# Shaping a minibinder against an antitoxin Panacea domain

A loop phenylalanine, ringed by aromatic side chains of the starting binder, was the most distinctive residue of this site. It belonged to a bacterial antitoxin SocA-like Panacea domain-containing protein, the target of a 77-residue helical minibinder. All structures and outcomes described here were computed predictions, and none was measured in a laboratory.

Target sequence: MIQINQACDYIIFRLKVEGESQLNHLKLQKLLYYVQSWHLAFYGEPFFNGKFQAWVHGPVNRAIYNRFKDSKYMYTTINTSDLMEPEIVKTLDGDSKEHIDSVLEVYAGYSDTELEAKTHAETPWIDARKGYEPFQRCEVELDESTITRYYKARL

Starting binder: MKKEDELSDLEVELIGWIRFAKDFGYINDNDFNEFIKEIYSGKKSKKSIYKRLEKHIGEYAKEFISNDNLYEEIMKQ

Structure prediction before any mutation:
Amino acid sequence: MIQINQACDYIIFRLKVEGESQLNHLKLQKLLYYVQSWHLAFYGEPFFNGKFQAWVHGPVNRAIYNRFKDSKYMYTTINTSDLMEPEIVKTLDGDSKEHIDSVLEVYAGYSDTELEAKTHAETPWIDARKGYEPFQRCEVELDESTITRYYKARL
Amino acid sequence: MKKEDELSDLEVELIGWIRFAKDFGYINDNDFNEFIKEIYSGKKSKKSIYKRLEKHIGEYAKEFISNDNLYEEIMKQ
Repeated sequence: MIQINQACDYIIFRLKVEGESQLNHLKLQKLLYYVQSWHLAFYGEPFFNGKFQAWVHGPVNRAIYNRFKDSKYMYTTINTSDLMEPEIVKTLDGDSKEHIDSVLEVYAGYSDTELEAKTHAETPWIDARKGYEPFQRCEVELDESTITRYYKARL
Repeated sequence: MKKEDELSDLEVELIGWIRFAKDFGYINDNDFNEFIKEIYSGKKSKKSIYKRLEKHIGEYAKEFISNDNLYEEIMKQ
């Protein structure tokens, strides 16, 4: 199990240093969510330390939100200057890189709003929102067993 | 009219809120287009644009936006 900030830095590196993909805070949160969710589906274990809450914007990790809170809004661009560990590609193990890369291959081509819409239509977020209005603030954590079942059924 | 790369971070955020309101059915396509035109024109304050959006969203608008000091930033506009 790795730290969520390592996964975050690897995604930023892959999309902004090695690629030309558009990346903002919202898209970063969704990509991190799918990295965790597919690891739960494939291996029955979390990829990194961290939970996702059922925000209006879909699944959001609070620690990553707080990392960018003072300098970024949800739709603001993420750049290479935002890296905490610029050498992440050298320090992250090969199996972790392969997992993140396989998720990025599927999801990194979607826009921030397309990814948000996908998570809004998926059971883990919907179930966590039960009892909440669409715009109502919600900090309920998505249930990891629900995440595991939902994405495992989509293999 | 402004270009997309001339928008402030707060204007980009406001566009996201307007898009979200459309996606959940609080505003229709015509309303969305008018809101977007107002932002790109730069002729109306972000505060006035938000206040009109707030009327469409209703009682939860403050919870959606004020959670991250964004309400206070909008109100300074």

Binder helix 1 ran from the target's Y73–T76 loop toward target H120, while helix 4 lay against target V56 and H57. Both helices met the phenylalanine, target F135. In each round, a script mutated the incumbent, the best design so far, which was replaced only by a variant predicted to bind better. Mutated residues always belong to the binder.

## 1. Y60->E and N67->H

In helix 4, Y60 had rested against target E133, F135 and Q136, while N67 had no steady partner. The pair was predicted to be tolerated, with no advantage, so the incumbent stayed. Binder E60 only grazed target F135, but H67 reached target W55 and hydrogen-bonded to R137. A gain at one position may have offset a loss at the other.

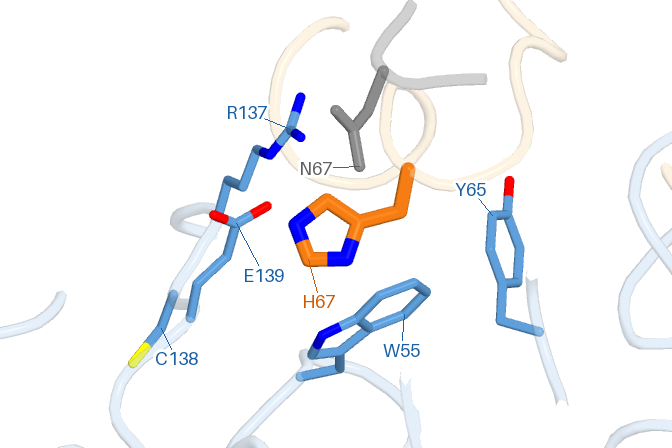
N67->H, with the old side chain in gray, the new one in orange, and target residues including W55, Y65 and R137 in blue. Throughout, dashed lines are the polar contacts of just the one model drawn; a bond that most other predictions lack is treated as absent in the text.

## 2. E13->I and F64->W

E13, in helix 1, had lain along target Y73–Y75, hydrogen-bonding to the backbone of M74 and Y75. F64, in helix 4, had touched target V56, H57 and F135. The variant was predicted to bind worse and could not be placed reliably. Isoleucine's side chain cannot form hydrogen bonds, and tryptophan may have been too bulky, so either could have been responsible.

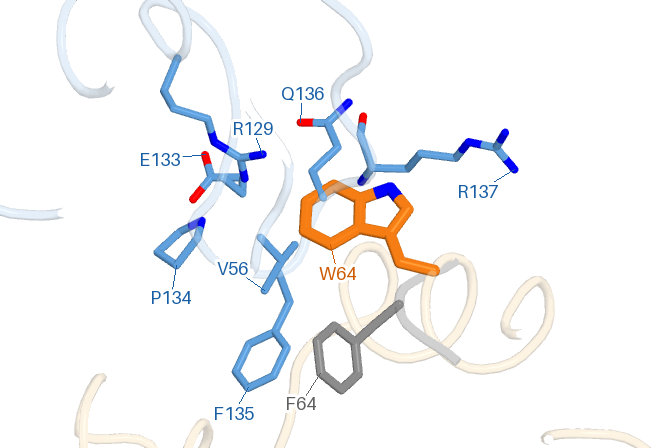
F64->W, laid onto the earlier design's pose, near target V56, F135 and R137.

## 3. F24->L

At the end of helix 1, F24 had leaned on target H120 and P134. The mutation was predicted to be tolerated, leaving the incumbent in place. Leucine settled against target F135 instead, which suggested that a sizeable aliphatic group could stand in for the ring.

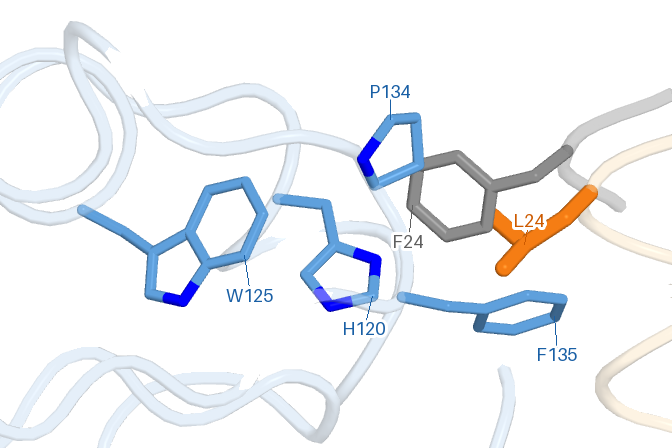
F24->L beside target H120, W125, P134 and F135.

## 4. F20->Y and N67->Q

F20, in helix 1, had sat among target V56, E116, H120 and F135, whereas N67 lacked a lasting contact. Predicted to be advantageous, both mutations were carried forward. Binder Y20 hydrogen-bonded to target H57, Y75 and E116, and Q67 met target W55 and R137 while bonding to the C138 backbone. The added hydroxyl, the longer amide or both may have helped.

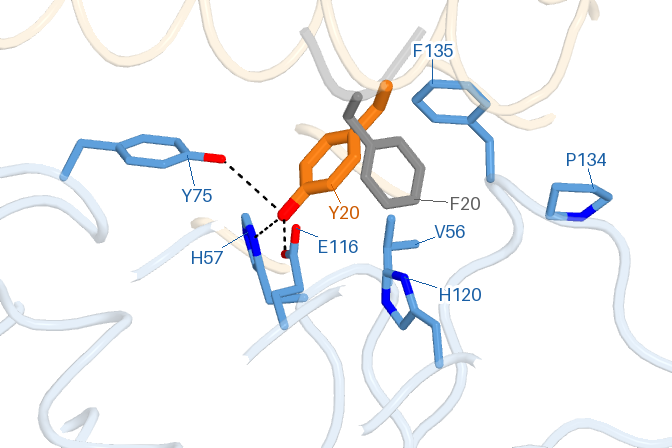
F20->Y among target V56, H57, Y75, E116 and F135.

## 5. F24->E, Y60->P and Q67->D

F24 had contacted target V56, P134 and F135, Y60 had covered target E133, F135 and Q136, and Q67 had engaged target W55, R137 and C138. The combination was predicted to be damaging, and no dependable binding geometry emerged. Plausible causes included a charge on a nonpolar patch, a proline disturbing helix 4, and shorter reach at position 67.

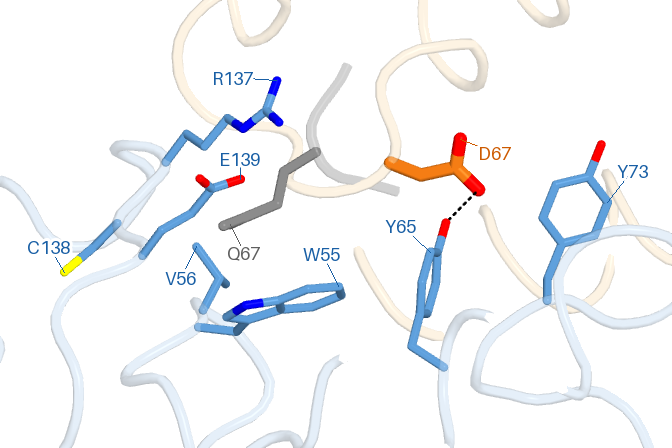
Q67->D near target W55, R137 and C138.

## 6. L10->Y, R19->M and F64->G

In helix 1, L10 had touched target Y73, and R19 had met target T113 and hydrogen-bonded to Y75. F64 had lain against target V56, H57 and F135. This variant was predicted to bind far worse, and its placement was uncertain. Glycine removed a ring and probably loosened helix 4, although the other mutations may have contributed.

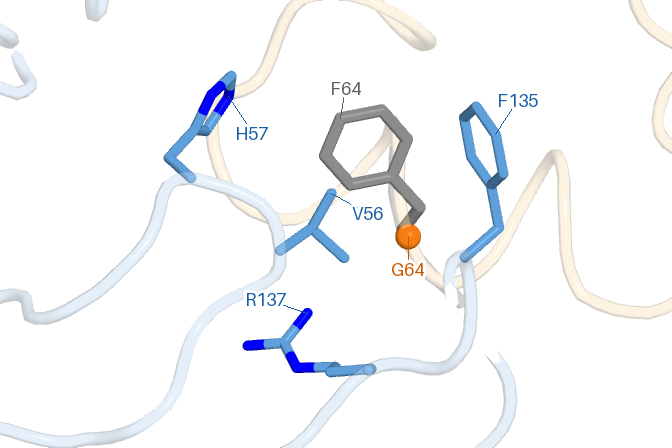
F64->G beside target V56, H57, F135 and R137.

## 7. D23->E and D68->T

D23, in helix 1, had made no consistent contact. D68, in helix 4, had hydrogen-bonded to target H57 and shared a backbone hydrogen bond with target Y65. The variant was predicted to bind far better and became the incumbent. Binder E23 hydrogen-bonded to target H120, and T68 rested on target Y65. Glutamate's extra methylene probably brought the histidine within reach, but this round could not apportion the credit.

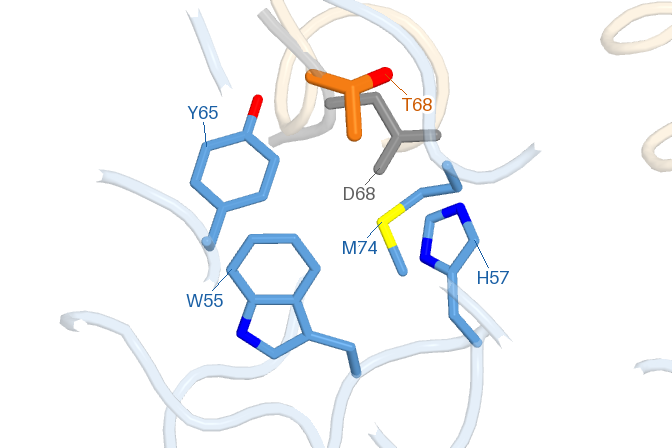
D68->T near target W55, H57, Y65 and M74.

## 8. K37->N

K37, in helix 2, had no regular partner on the target. Its mutation was predicted to be damaging and was discarded. Asparagine found no partner either, and the only new contact, binder L10 against target Y73, did not explain the result.

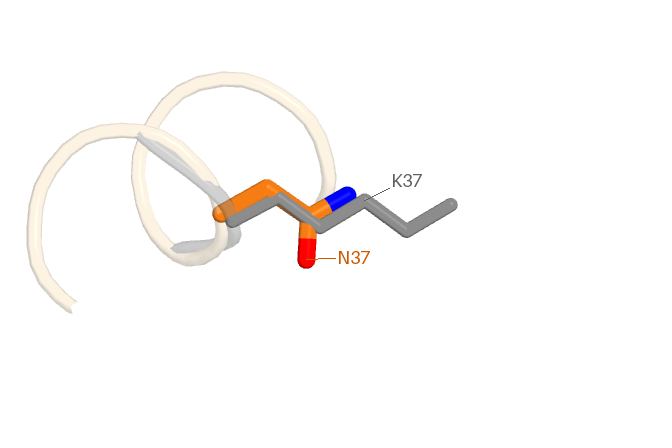
K37->N, with no target residue close enough to be drawn.

## 9. V12->K, Y20->I and E23->K

Along helix 1, V12 had touched target Y75, and E23 had hydrogen-bonded to target H120. Y20 had contacted target V56, H57, H120 and F135 and bonded to E116. The set was predicted to be advantageous and was kept. Binder I20 fitted against target V56, E116 and F135, K23 lay along target A117 and H120, and K12 merely brushed target Y75 and T77. The tyrosine's hydrogen bond thus seemed dispensable, though the source of the gain was unclear.

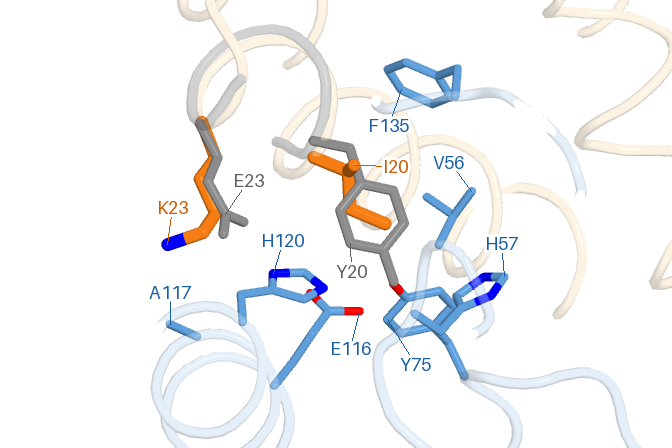
Y20->I and E23->K near target V56, E116, A117, H120 and F135.

## 10. K23->E

K23 had lain against target A117 and H120. The return to glutamate was predicted to improve binding, giving a new incumbent. Binder E23 kept both contacts and regained the hydrogen bond to target H120, probably because a carboxylate readily accepts one from histidine. This single mutation suggested that the previous gain had come despite the lysine at position 23.

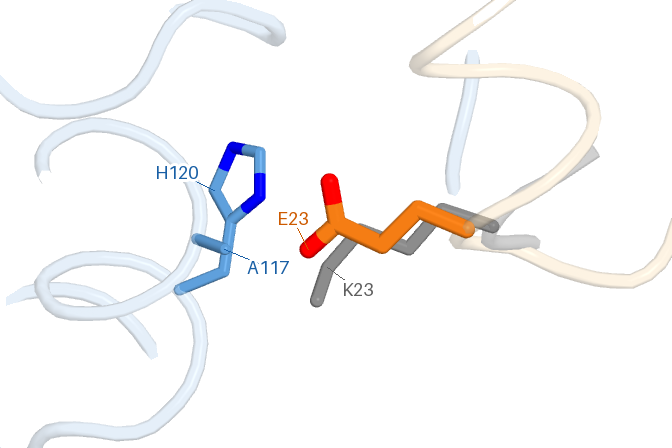
K23->E beside target A117 and H120.

## 11. E13->Y and Y60->D

E13 had held the backbone of target M74 and Y75, and Y60 had covered target E133, F135 and Q136. The pair was predicted to be severely damaging. Binder Y13 still touched target Y73–Y75 but without the hydrogen bonds, and D60 no longer reached target E133. Since an acid at position 60 had been tolerated in round 1, albeit alongside another mutation, losing E13 was the likelier cause.

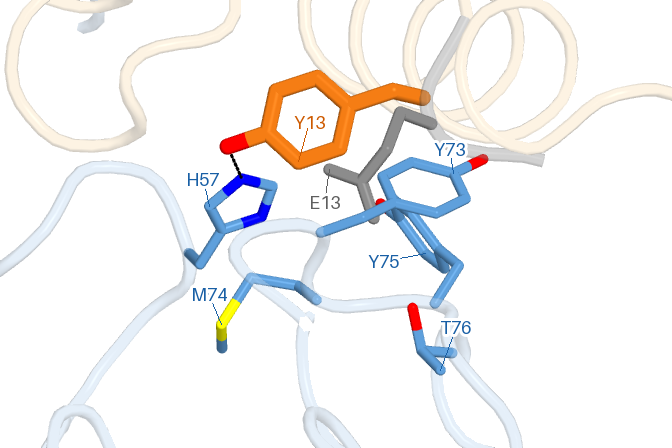
E13->Y against target Y73, M74 and Y75.

## 12. E13->Q and A21->L

E13 had bonded to the same target backbone, while A21, also in helix 1, had touched target F135. Binding was predicted to be far worse. Binder L21 stayed on target F135, but Q13 lost the hydrogen bonds and touched only target Y75. A neutral amide may be a poor substitute for a carboxylate facing backbone NH groups, although crowding by leucine could not be excluded.

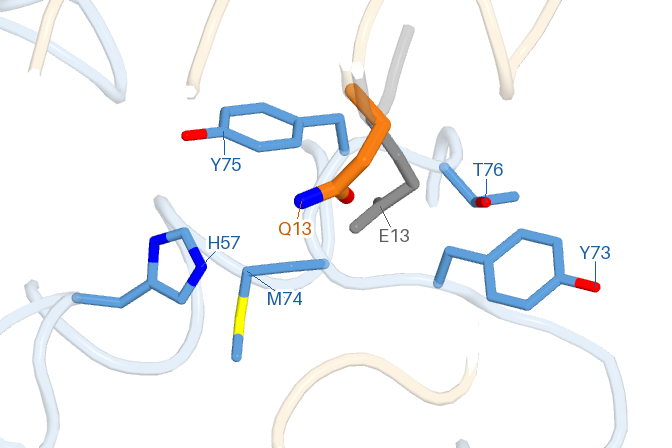
E13->Q beside target Y73, M74 and Y75.

## 13. F24->V, I57->L and S66->E

F24 had spanned target H120, P134 and F135. I57, in helix 3, had touched target F135, and S66, in helix 4, had skimmed target R137. Together the mutations were predicted to be highly damaging. Binder V24 retained only target P134, L57 remained on target F135, and E66 found no steady partner. Valine was perhaps too short where leucine had sufficed, but its effect was not isolated.

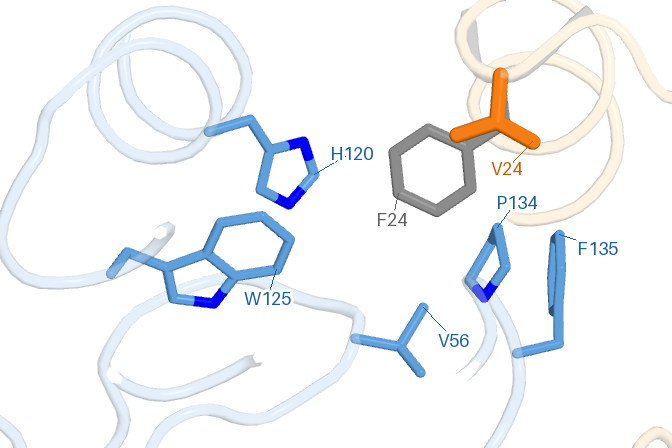
F24->V near target H120, P134 and F135.

## 14. I20->W and Y26->L

I20 had nestled against target V56, E116 and F135, and the loop residue Y26 against target P134 and F135. The variant was predicted to bind far worse. Binder W20 added target H57, but L26 lost target P134, and binder E23 lost its packing against target A117 and H120. Tryptophan may have displaced helix 1, or the smaller leucine may have left the target loop poorly covered.

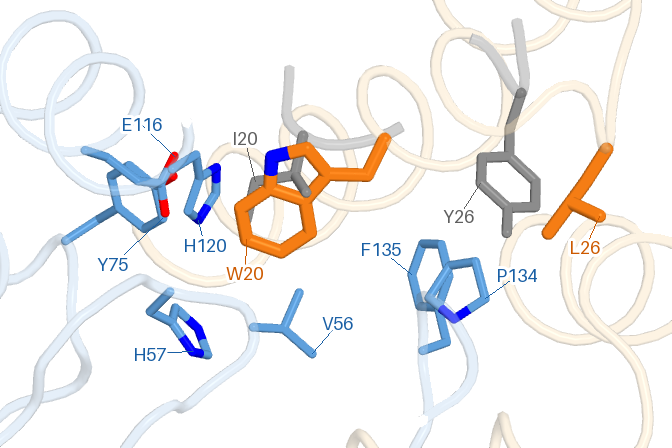
I20->W and Y26->L among target V56, H57, E116, P134 and F135.

## 15. E13->V, Q67->R and E73->I

E13 had gripped the backbone of target M74 and Y75, while Q67 had touched target W55 and R137 and hydrogen-bonded to E139. Binder E73, in helix 5, had scarcely reached target Y73. The predicted damage was large. Binder V13 kept only target Y75, without hydrogen bonds, R67 placed a positive charge beside target R137, and I73 remained marginal. Both lost bonds and charge repulsion probably contributed.

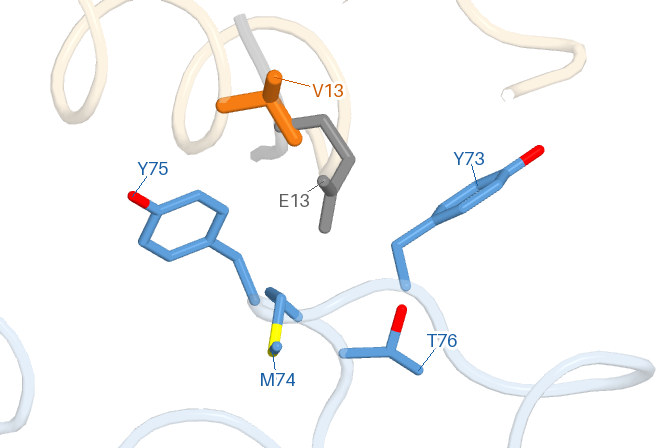
E13->V next to target Y73, M74, Y75 and T76.

## 16. F24->Q

F24 had bridged target H120, P134 and F135. This mutation alone was predicted to make binding far worse. Glutamine touched only target P134, and binder Q67 lost its hydrogen bond to target E139. Given the earlier tolerance of leucine, position 24 appeared to need hydrophobic bulk more than aromaticity.

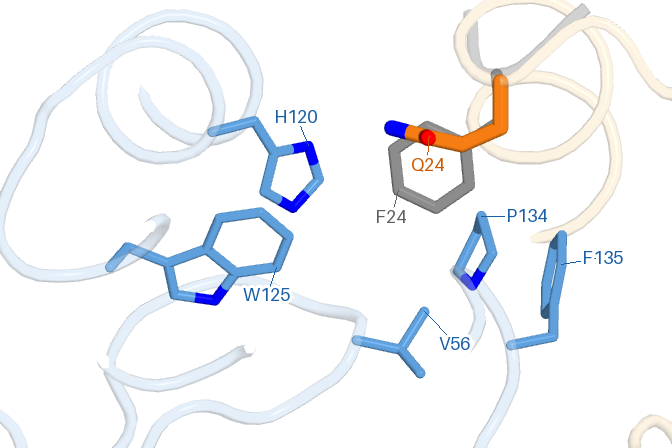
F24->Q among target H120, W125, P134 and F135.

## 17. E13->R and F64->I

E13 had hydrogen-bonded to target M74 and Y75, and F64 had pressed against target V56, H57 and F135. The pair was predicted to be strongly damaging, and no trustworthy arrangement was found. Arginine is ill suited to accepting hydrogen bonds, and isoleucine may have underfilled the ring's space, but their effects could not be separated.

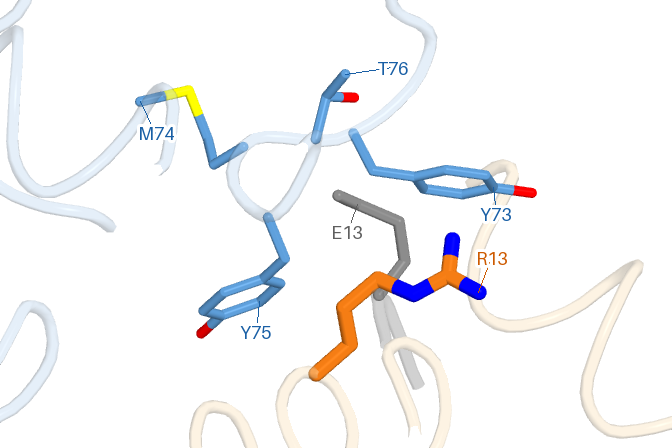
E13->R near target Y73, M74, Y75 and T76.

## What the target wants from a binder

The best design was the incumbent from round 10, predicted to bind far better than the start, with a confidently modelled interface. It carried V12->K, F20->I, D23->E, N67->Q and D68->T.

Final binder: MKKEDELSDLEKELIGWIRIAKEFGYINDNDFNEFIKEIYSGKKSKKSIYKRLEKHIGEYAKEFISQTNLYEEIMKQ

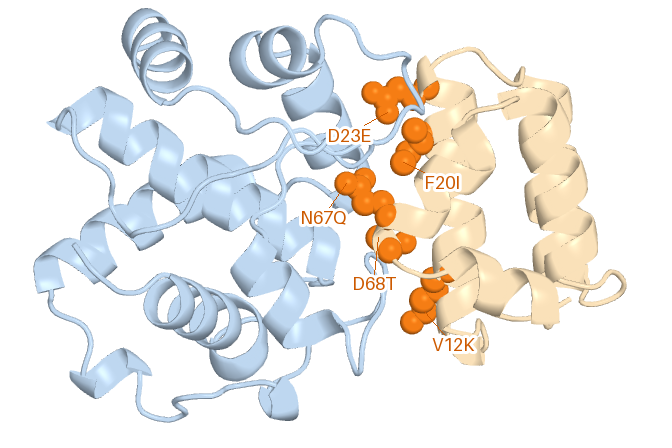
The final complex, with the target in pale blue, the binder in pale orange, and side chains that differ from the start as orange spheres.

The predictions favored a hydrophobic collar around target F135, formed by binder I20, A21, F24, Y26, I57, Y60 and F64. The evidence was clearest at position 24, which called for a large nonpolar residue such as phenylalanine or leucine. Position 20 accommodated phenylalanine, tyrosine or isoleucine.

On either side, the predictions favored glutamates: binder E13 for the backbone of target M74 and Y75, and binder E23 for target H120. Binder Q67, against target W55 and R137, and binder T68, against target Y65, extended the interface, though neither was tested alone.

The predictions argued against a polar residue at position 24 and against replacing binder E13 or F64, which always fared worse, although always alongside other mutations. More tentatively, they disfavored tryptophan at position 20, arginine at position 67, and proline or glycine within helix 4.